# Mutating a minibinder against a Coniophora puteana methyltransferase-domain protein

The target is a protein from the fungus Coniophora puteana that contains a methylated-DNA-[protein]-cysteine S-methyltransferase DNA-binding domain. The site in question spans helices and adjoining loops.

Target sequence: MRTNVEEFNLAVFGIIQLIPAQRVITCGHIANLIGMPKAARRVKEAVNFISHTTPPVPCHRVISTSGVVSTHGACPQSRALEADGISVSTGCVGELRVQVDKYGWFPDAKTLQAVRYCRPECATEWGS

Starting minibinder, 85 residues: PSPREQIRRMAHRAIRRNPTLRRQMSKLSPDQRRAAVRMAVRYAAKRIGAPADEREIDASDEARHLMYQLHRLIVPEVDALARSQ

A model of the two together, with the target as the first chain:
């Protein structure tokens, strides 16, 4: 029971460590990378947990699939993004956004095969 | 020594060599420190297909968090062990 949650969180944690400076990735893409494409909400929950308990991890570089920046956490995500050199803009209804076209980092799963927090069987179970 | 024992030694070495992690681990009870190490060893062994201790572990959120940090620190050496097998 705890093993499945821990393996998931370890996979998310491992990917967060690989996000280059001045780049962002979405929860949806992380879910795809770990072989669980329907798990974007679960990725968001994992990132939130990690952000509250592992300060040196660049959780600020993970944004929602729509490009919207969260205002939750110990430090506003927008402040962390700006300090990283990632410009935050305001959308039509006042929401904070990142230009994913400019700052996005979206590696494919083959490129990240060395990140093995999700077993091959896990990828097969979820998407093959 | 077995792969699991080698990984355990890696974990303890990482704690000794990382002052921030060592300080955080020292705030855990002895049982919770052991739990964090056992989990890190378990998941590192599973990562390389080595036999892992699957006994139930009762760990706090803090111990699990420190387990994630510890696992990250030992992964390069664990992967190197797998290549040498």
């Amino acid at each position: 029971m705890r093993t499945n949650v821990e393996e998931f969180n370890l996979a998310v944690f491992g990917i967060i460590q690989l996000i280059p400076a001045q780049r962002v990735i979405t929860c949806g893409h992380i879910a795809n990378l770990i072989g669980m494409p329907k798990a974007a909400r679960r990725v968001k929950e994992a990132v939130n947990f990690i952000s509250h308990t592992t300060p040196p991890v660049p959780c600020h570089r993970v944004i929602s699939t729509s490009g919207v920046v969260s205002t939750h956490g110990a430090c506003p995500q927008s402040r962390a993004l700006e300090a990283d050199g990632i410009s935050v803009s305001t959308g039509c209804v006042g929401e904070l956004r990142v230009q994913v076209d400019k700052y996005g980092w979206f590696p494919d799963a083959k490129t990240l095969q060395a990140v093995r927090y999700c077993r091959p069987e896990c990828a097969t179970e979820w998407g093959s | 020594p077995s792969p699991r024992e080698q990984i355990r030694r890696m974990a303890h070495r990482a704690i000794r060599r990382n002052p921030t992690l060592r300080r955080q681990m020292s705030k855990l009870s002895p049982d919770q420190r052991r739990a964090a190490v056992r989990m890190a060893v378990r998941y590192a062994a599973k990562r390389i297909g080595a036999p892992a201790d699957e006994r139930e572990i009762d760990a706090s959120d803090e111990a699990r968090h420190l387990m994630y940090q510890l696992h990250r620190l030992i992964v390069p050496e664990v992967d190197a062990l797998a290549r040498s097998q």

All structures and binding changes here were computed, not measured. The starting design could not be placed on the target with confidence.

## Tyr68 to Phe

The first mutant changed Tyr68, on binder helix 4, which had no reliable contacts to go by. Here's the takeaway for Tyr68 to Phe: predicted binding improved greatly. The binder now had a defined pose, with Phe68 against target Asn9, Leu10, Phe13, Phe49 and Ile50. Dropping the hydroxyl perhaps eased burial in this mostly hydrophobic patch, at least in this background. Phe68 was carried forward.

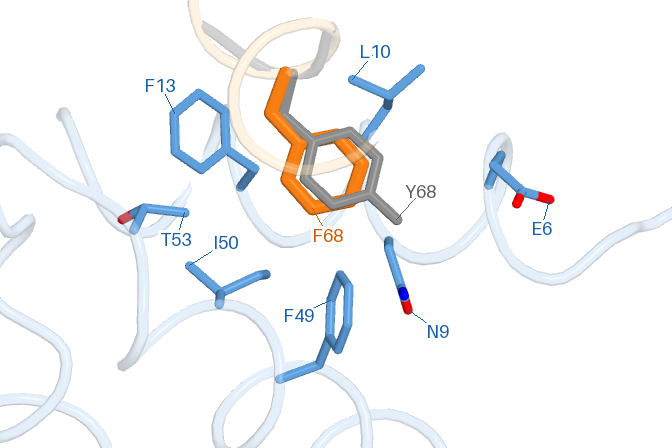
Tyr68 (gray) to Phe (orange), with the old binder overlaid on the new pose and target Asn9, Leu10, Phe13, Phe49 and Ile50 in blue. Dashes in these pictures mark polar contacts in a single prediction; the text counts only contacts that most of the models share.

## Phe68 to Gln

Gln replaced the ring sitting in that patch. Carrying this mutation, the binder was predicted to attach far less firmly. Its pose became uncertain, probably because a flexible amide substitutes poorly for a broad aromatic surface. Phe68 stayed.

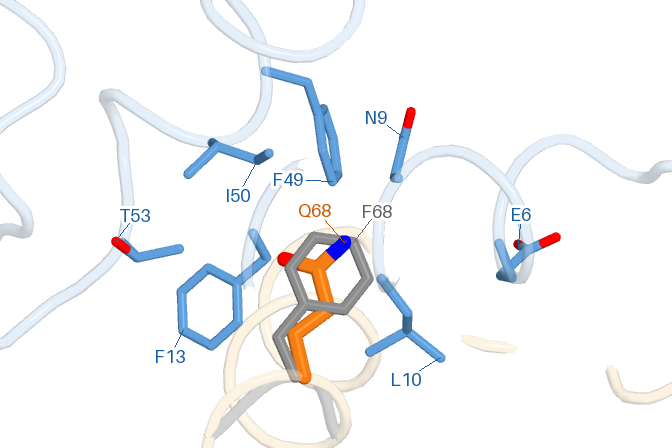
Phe68 to Gln, overlaid on the earlier pose, with target Leu10, Phe13, Phe49 and Ile50.

## Phe68 to His

Next, His replaced the same ring between target Leu10, Phe13 and Phe49. The substitution sharply reduced predicted affinity. Again no reliable pose emerged, suggesting that a smaller, more polar ring was not enough. Phe68 was retained.

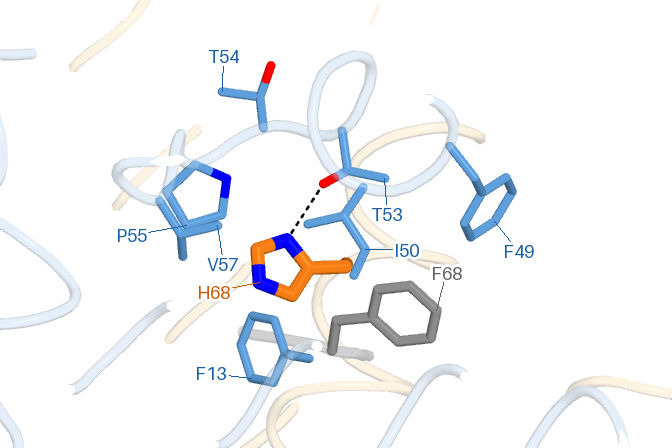
Phe68 to His, with target Phe13, Phe49, Ile50 and Thr53.

## His65 to Leu and Arg72 to Phe

Binder His65 hydrogen-bonded to the backbone of target Phe49 and touched Phe49, His52 and Thr53. Arg72, further along helix 4, lay against target Phe13 and hydrogen-bonded to Gln17. Scoring the Leu65 and Phe72 pair suggested far better binding.

In a shifted pose, Leu65 contacted target Phe49, Ile50, His52 and Thr53, while Phe72 covered Phe13, Gly14, Gln17 and Tyr117. Binder Gln69 gained a hydrogen bond to target Thr53, Tyr43 exchanged its bond to target Asn4 for contact with Thr3, and Met67 left target Glu6. Extending the hydrophobic face on both sides of position 68 likely helped, although neither mutation can be credited alone. Both were kept.

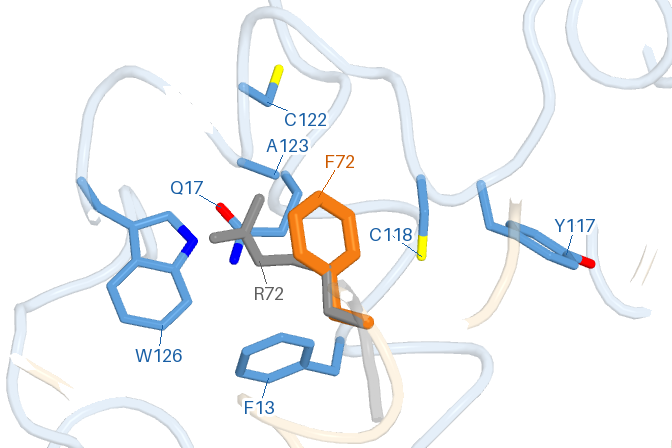
Arg72 to Phe, with target Phe13, Gln17 and Tyr117.

## His71 to Phe and Val75 to Leu

On helix 4, His71 touched target Leu10, whereas Val75 had no consistent partner. The takeaway for swapping in Phe and Leu: predicted binding deteriorated badly. Without a trustworthy pose, contacts could not explain why. Neither mutation was kept.

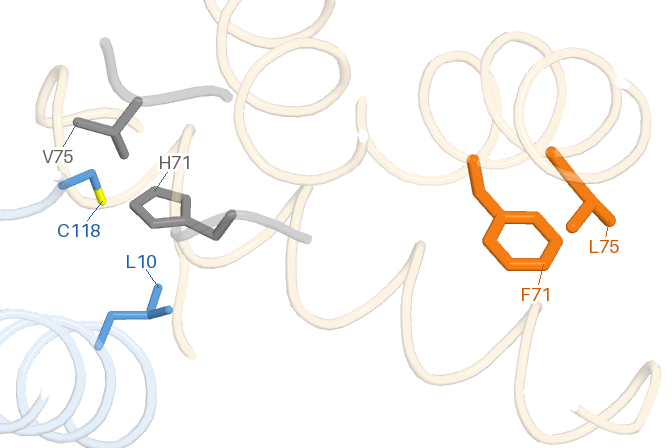
His71 to Phe and Val75 to Leu, overlaid on the earlier pose, with target Leu10 and Cys118.

## Gln69 to Ala

Gln69, on helix 4, rested against target Phe13 and Pro55 and hydrogen-bonded to Thr53 and the Pro55 backbone. Carrying Ala instead, the binder was expected to attach much less firmly. It no longer had a defined pose. A methyl group cannot make those bonds, so Gln69 probably tethered the helix to the target loop. It stayed.

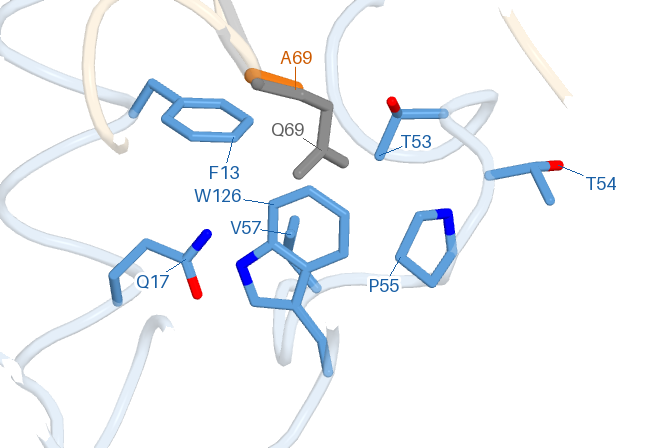
Gln69 to Ala, overlaid on the earlier pose, with target Phe13, Thr53 and Pro55.

## Phe68 to Tyr

This mutant restored the original Tyr where Phe68 touched target Asn9, Leu10, Phe13, Phe49 and Ile50. The substitution enhanced predicted affinity. Tyr68 kept those neighbors and added hydrogen bonds to target Glu6 and Asn9. As the pose shifted, binder Tyr43 left target Thr3 and regained its bond to Asn4.

The preference at position 68 had therefore reversed. Plausibly, Leu65 and Phe72 now seated the helix so that the hydroxyl found partners to repay the cost of leaving water. This became the best design so far.

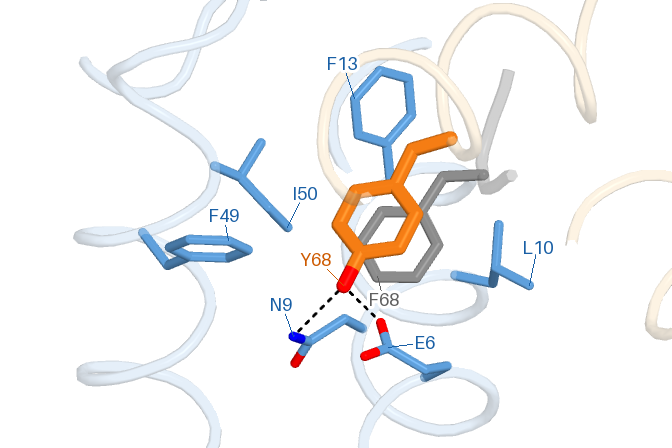
Phe68 to Tyr, with target Glu6, Asn9, Leu10, Phe13 and Phe49.

## Arg83 to Gln

Arg83, near the end of helix 4, made no lasting target contact. Scoring Gln there suggested essentially unchanged binding. The pose moved, but Gln83 also lacked a partner, as expected outside the interface. The mutation was not adopted.

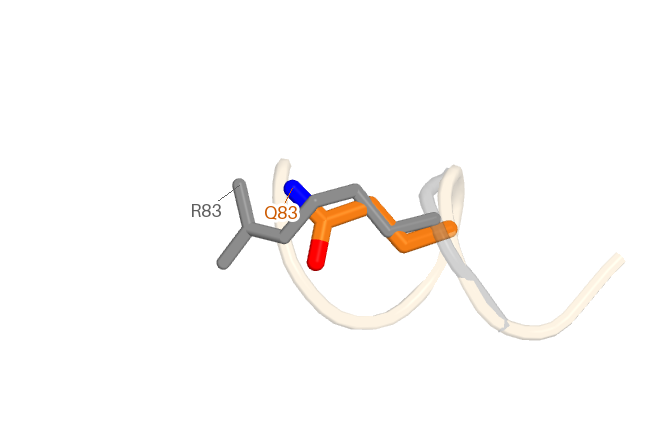
Arg83 to Gln, with the old binder overlaid on the new pose and no target residue near enough to draw.

## Glu77 to Leu

Glu77 was another helix 4 residue without a regular target partner. The takeaway for Leu here: predicted binding held about steady. Despite a pose shift, Leu77 did not engage the target, so the added hydrophobic surface presumably had nothing to cover. Glu77 remained.

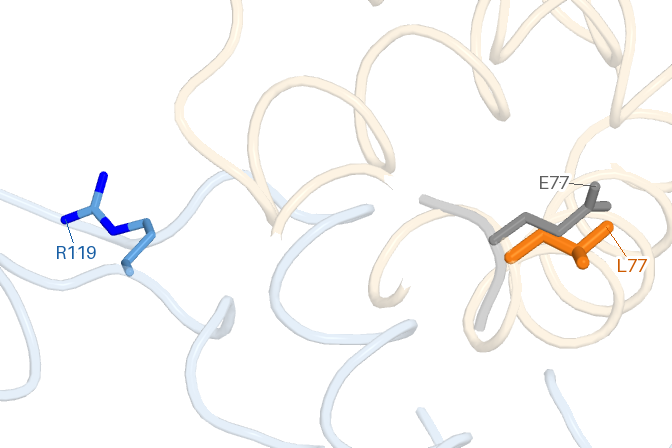
Glu77 to Leu, with target Arg119.

## His71 to Phe and Phe72 to Ile

In the best design so far, His71 touched target Leu10, and Phe72 lay across Leu10, Phe13, Gly14 and Gln17. Carrying Phe71 and Ile72, the binder was predicted to attach far less firmly.

Phe71 still met Leu10. Ile72 kept Phe13 and Gln17, with a backbone hydrogen bond to the latter, but traded Leu10 and Gly14 for Ile50 and Val57. In the altered pose, binder Met67 reached target Glu6, Gln24 lost target Thr54, and Asp61 and Arg64 lost target Phe49. A branched side chain may fit over Gly14 less well than a flat ring. Both mutations were dropped.

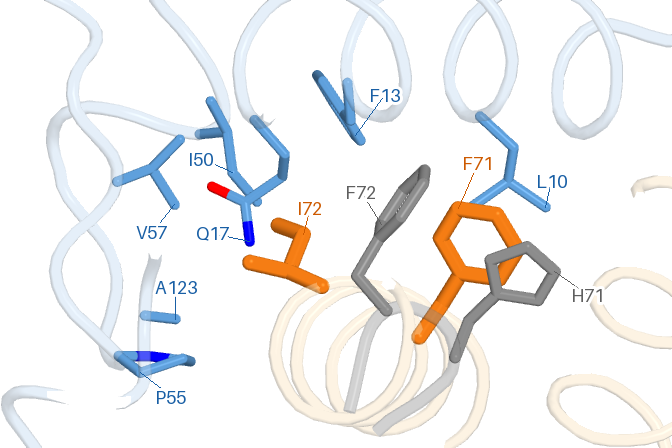
His71 to Phe and Phe72 to Ile, with target Leu10, Phe13, Gln17, Ile50 and Val57.

## Leu65 to Phe

Binder Leu65 sat against target Phe49, His52 and Thr53. The Phe substitution greatly reduced modelled affinity. Phe65 touched the same residues, so the contacts did not explain the loss, though the ring may have been too bulky. Leu65 stayed.

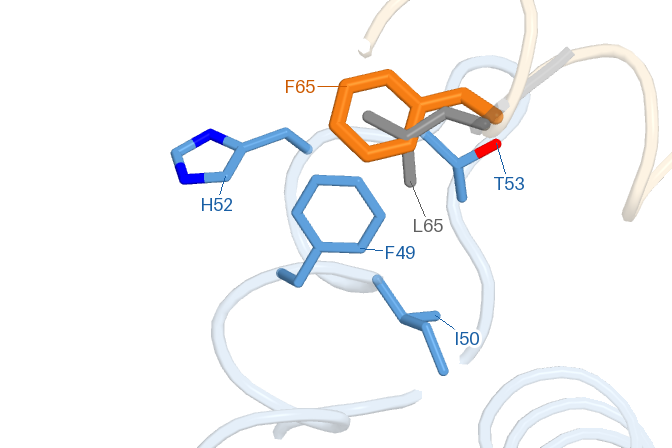
Leu65 to Phe, with target Phe49, Ile50, His52 and Thr53.

## His71 to Phe

His71, beside target Leu10, was now mutated alone. Scoring Phe there suggested roughly unchanged binding. Phe71 simply preserved the Leu10 contact and was not adopted. This pointed to Ile72 as the main problem in the earlier pair. It also cast suspicion on Leu75, less securely, since that mutant still carried Phe68.

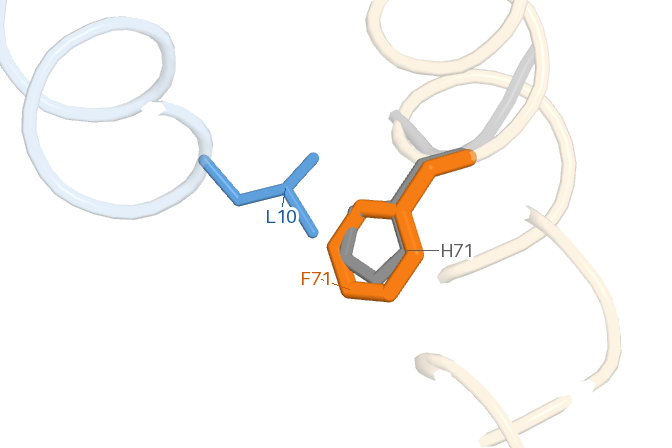
His71 to Phe, with target Leu10.

## Tyr43 to Asn and Glu77 to Lys

Tyr43, on binder helix 3, hydrogen-bonded to target Asn4 and leaned on Glu6, Glu7 and Leu10, while Glu77 had no stable contact. The takeaway for Asn43 with Lys77: predicted binding deteriorated severely. No dependable pose remained. Since position 77 had tolerated Leu, losing the Tyr43 ring was the likelier cause, but the charge reversal could have contributed. Neither was kept.

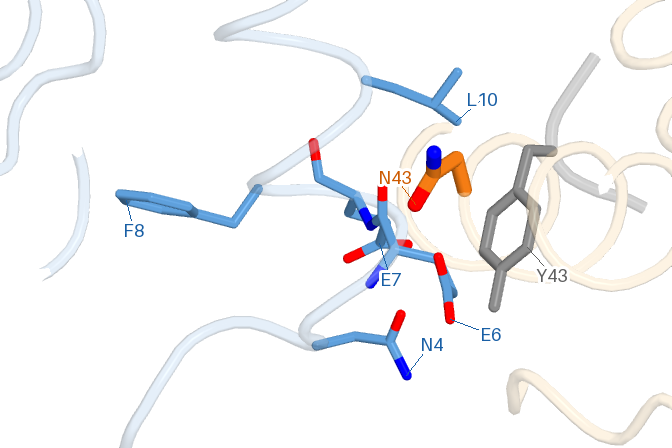
Tyr43 to Asn, overlaid on the earlier pose, with target Asn4, Glu6, Glu7 and Leu10.

## Gln24 to Glu and Arg47 to Ala

Gln24, on helix 2, touched target Thr54, and Arg47, on helix 3, sat near the likewise positive target Arg116. Carrying Glu24 and Ala47, the binder was expected to attach about as firmly as before.

The pose shifted: Glu24 still touched Thr54, Ala47 had no consistent partner, and binder Phe72 lost target Leu10. Either the repulsion mattered little or opposing effects cancelled. The best design so far stood.

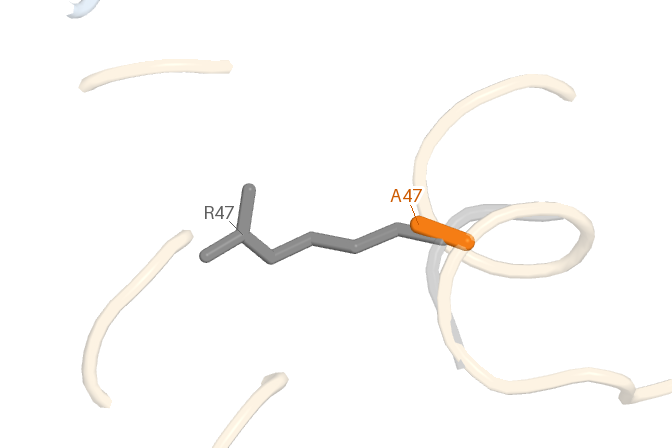
Arg47 to Ala, with the old binder overlaid on the new pose and no target residue near enough to draw.

## Arg47 to His

This mutant changed only Arg47, the neighbor of target Arg116. The His substitution was about neutral for predicted affinity. With the pose adjusted, His47 rested on target Tyr117. Removing the charge had again brought no clear gain, perhaps because water screened the two arginines. Arg47 stayed.

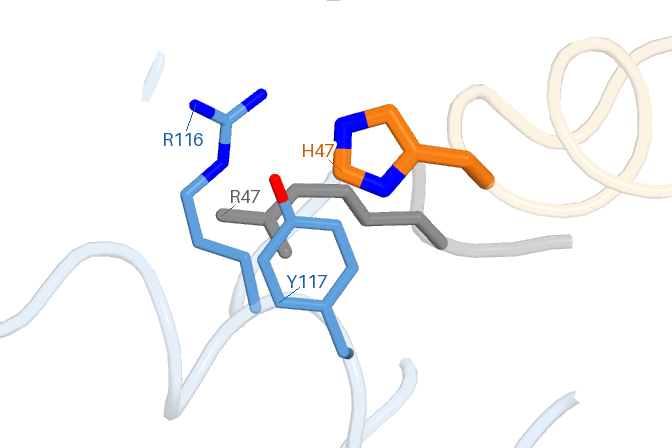
Arg47 to His, with target Arg116 and Tyr117.

## Arg64 to Ser and Phe72 to Arg

Arg64, on helix 4, formed a salt bridge with target Glu6 and touched Phe49, while Phe72 covered target Leu10, Phe13, Gly14 and Gln17. Scoring Ser64 with Arg72 suggested far poorer binding.

Ser64 kept only Phe49. Arg72 touched Phe13 and hydrogen-bonded to Gln17 but missed Leu10 and Gly14. As the pose moved, binder Tyr68 and Gln69 lost their packing against target Glu6 and Pro55, respectively. The missing salt bridge, the missing ring or both could have been responsible. Neither mutation was kept.

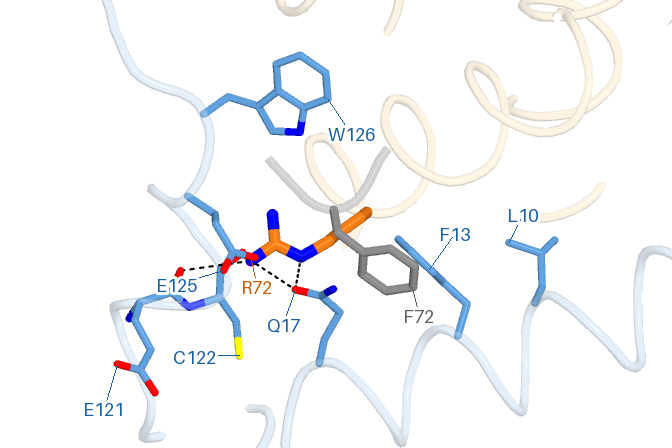
Phe72 to Arg, with target Leu10, Phe13 and Gln17.

## The final design and what this target wants

The best design overall carried His65 to Leu and Arg72 to Phe, with Tyr68 restored. It had a confidently modelled interface and far better predicted binding than the start.

Final sequence: PSPREQIRRMAHRAIRRNPTLRRQMSKLSPDQRRAAVRMAVRYAAKRIGAPADEREIDASDEARLLMYQLHFLIVPEVDALARSQ

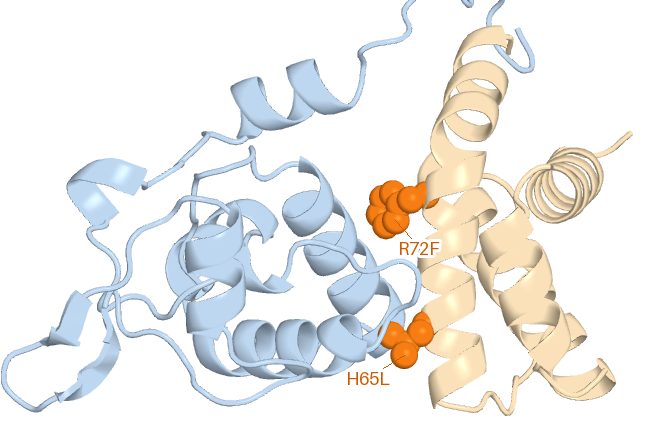
The final complex, with the target pale blue, the binder pale orange and the mutated Leu65 and Phe72 side chains as orange spheres.

The predictions favor a hydrophobic stripe on binder helix 4: Leu65 against target Phe49, a six-membered aromatic ring at 68 among Leu10, Phe13 and Phe49, and Phe72 over Phe13 and Gly14. With Leu65 and Phe72 present, they prefer Tyr68, which bonds to target Glu6 and Asn9. They also favor Gln69 for bonding to the target loop and, on evidence from paired mutations only, keeping Tyr43 and the Arg64 salt bridge.

They disfavor Gln or His at 68, Ala at 69, Phe at 65, and probably Ile or Arg at 72. The changes tried at binder positions 24, 47, 71, 77 and 83 offered no predicted gain.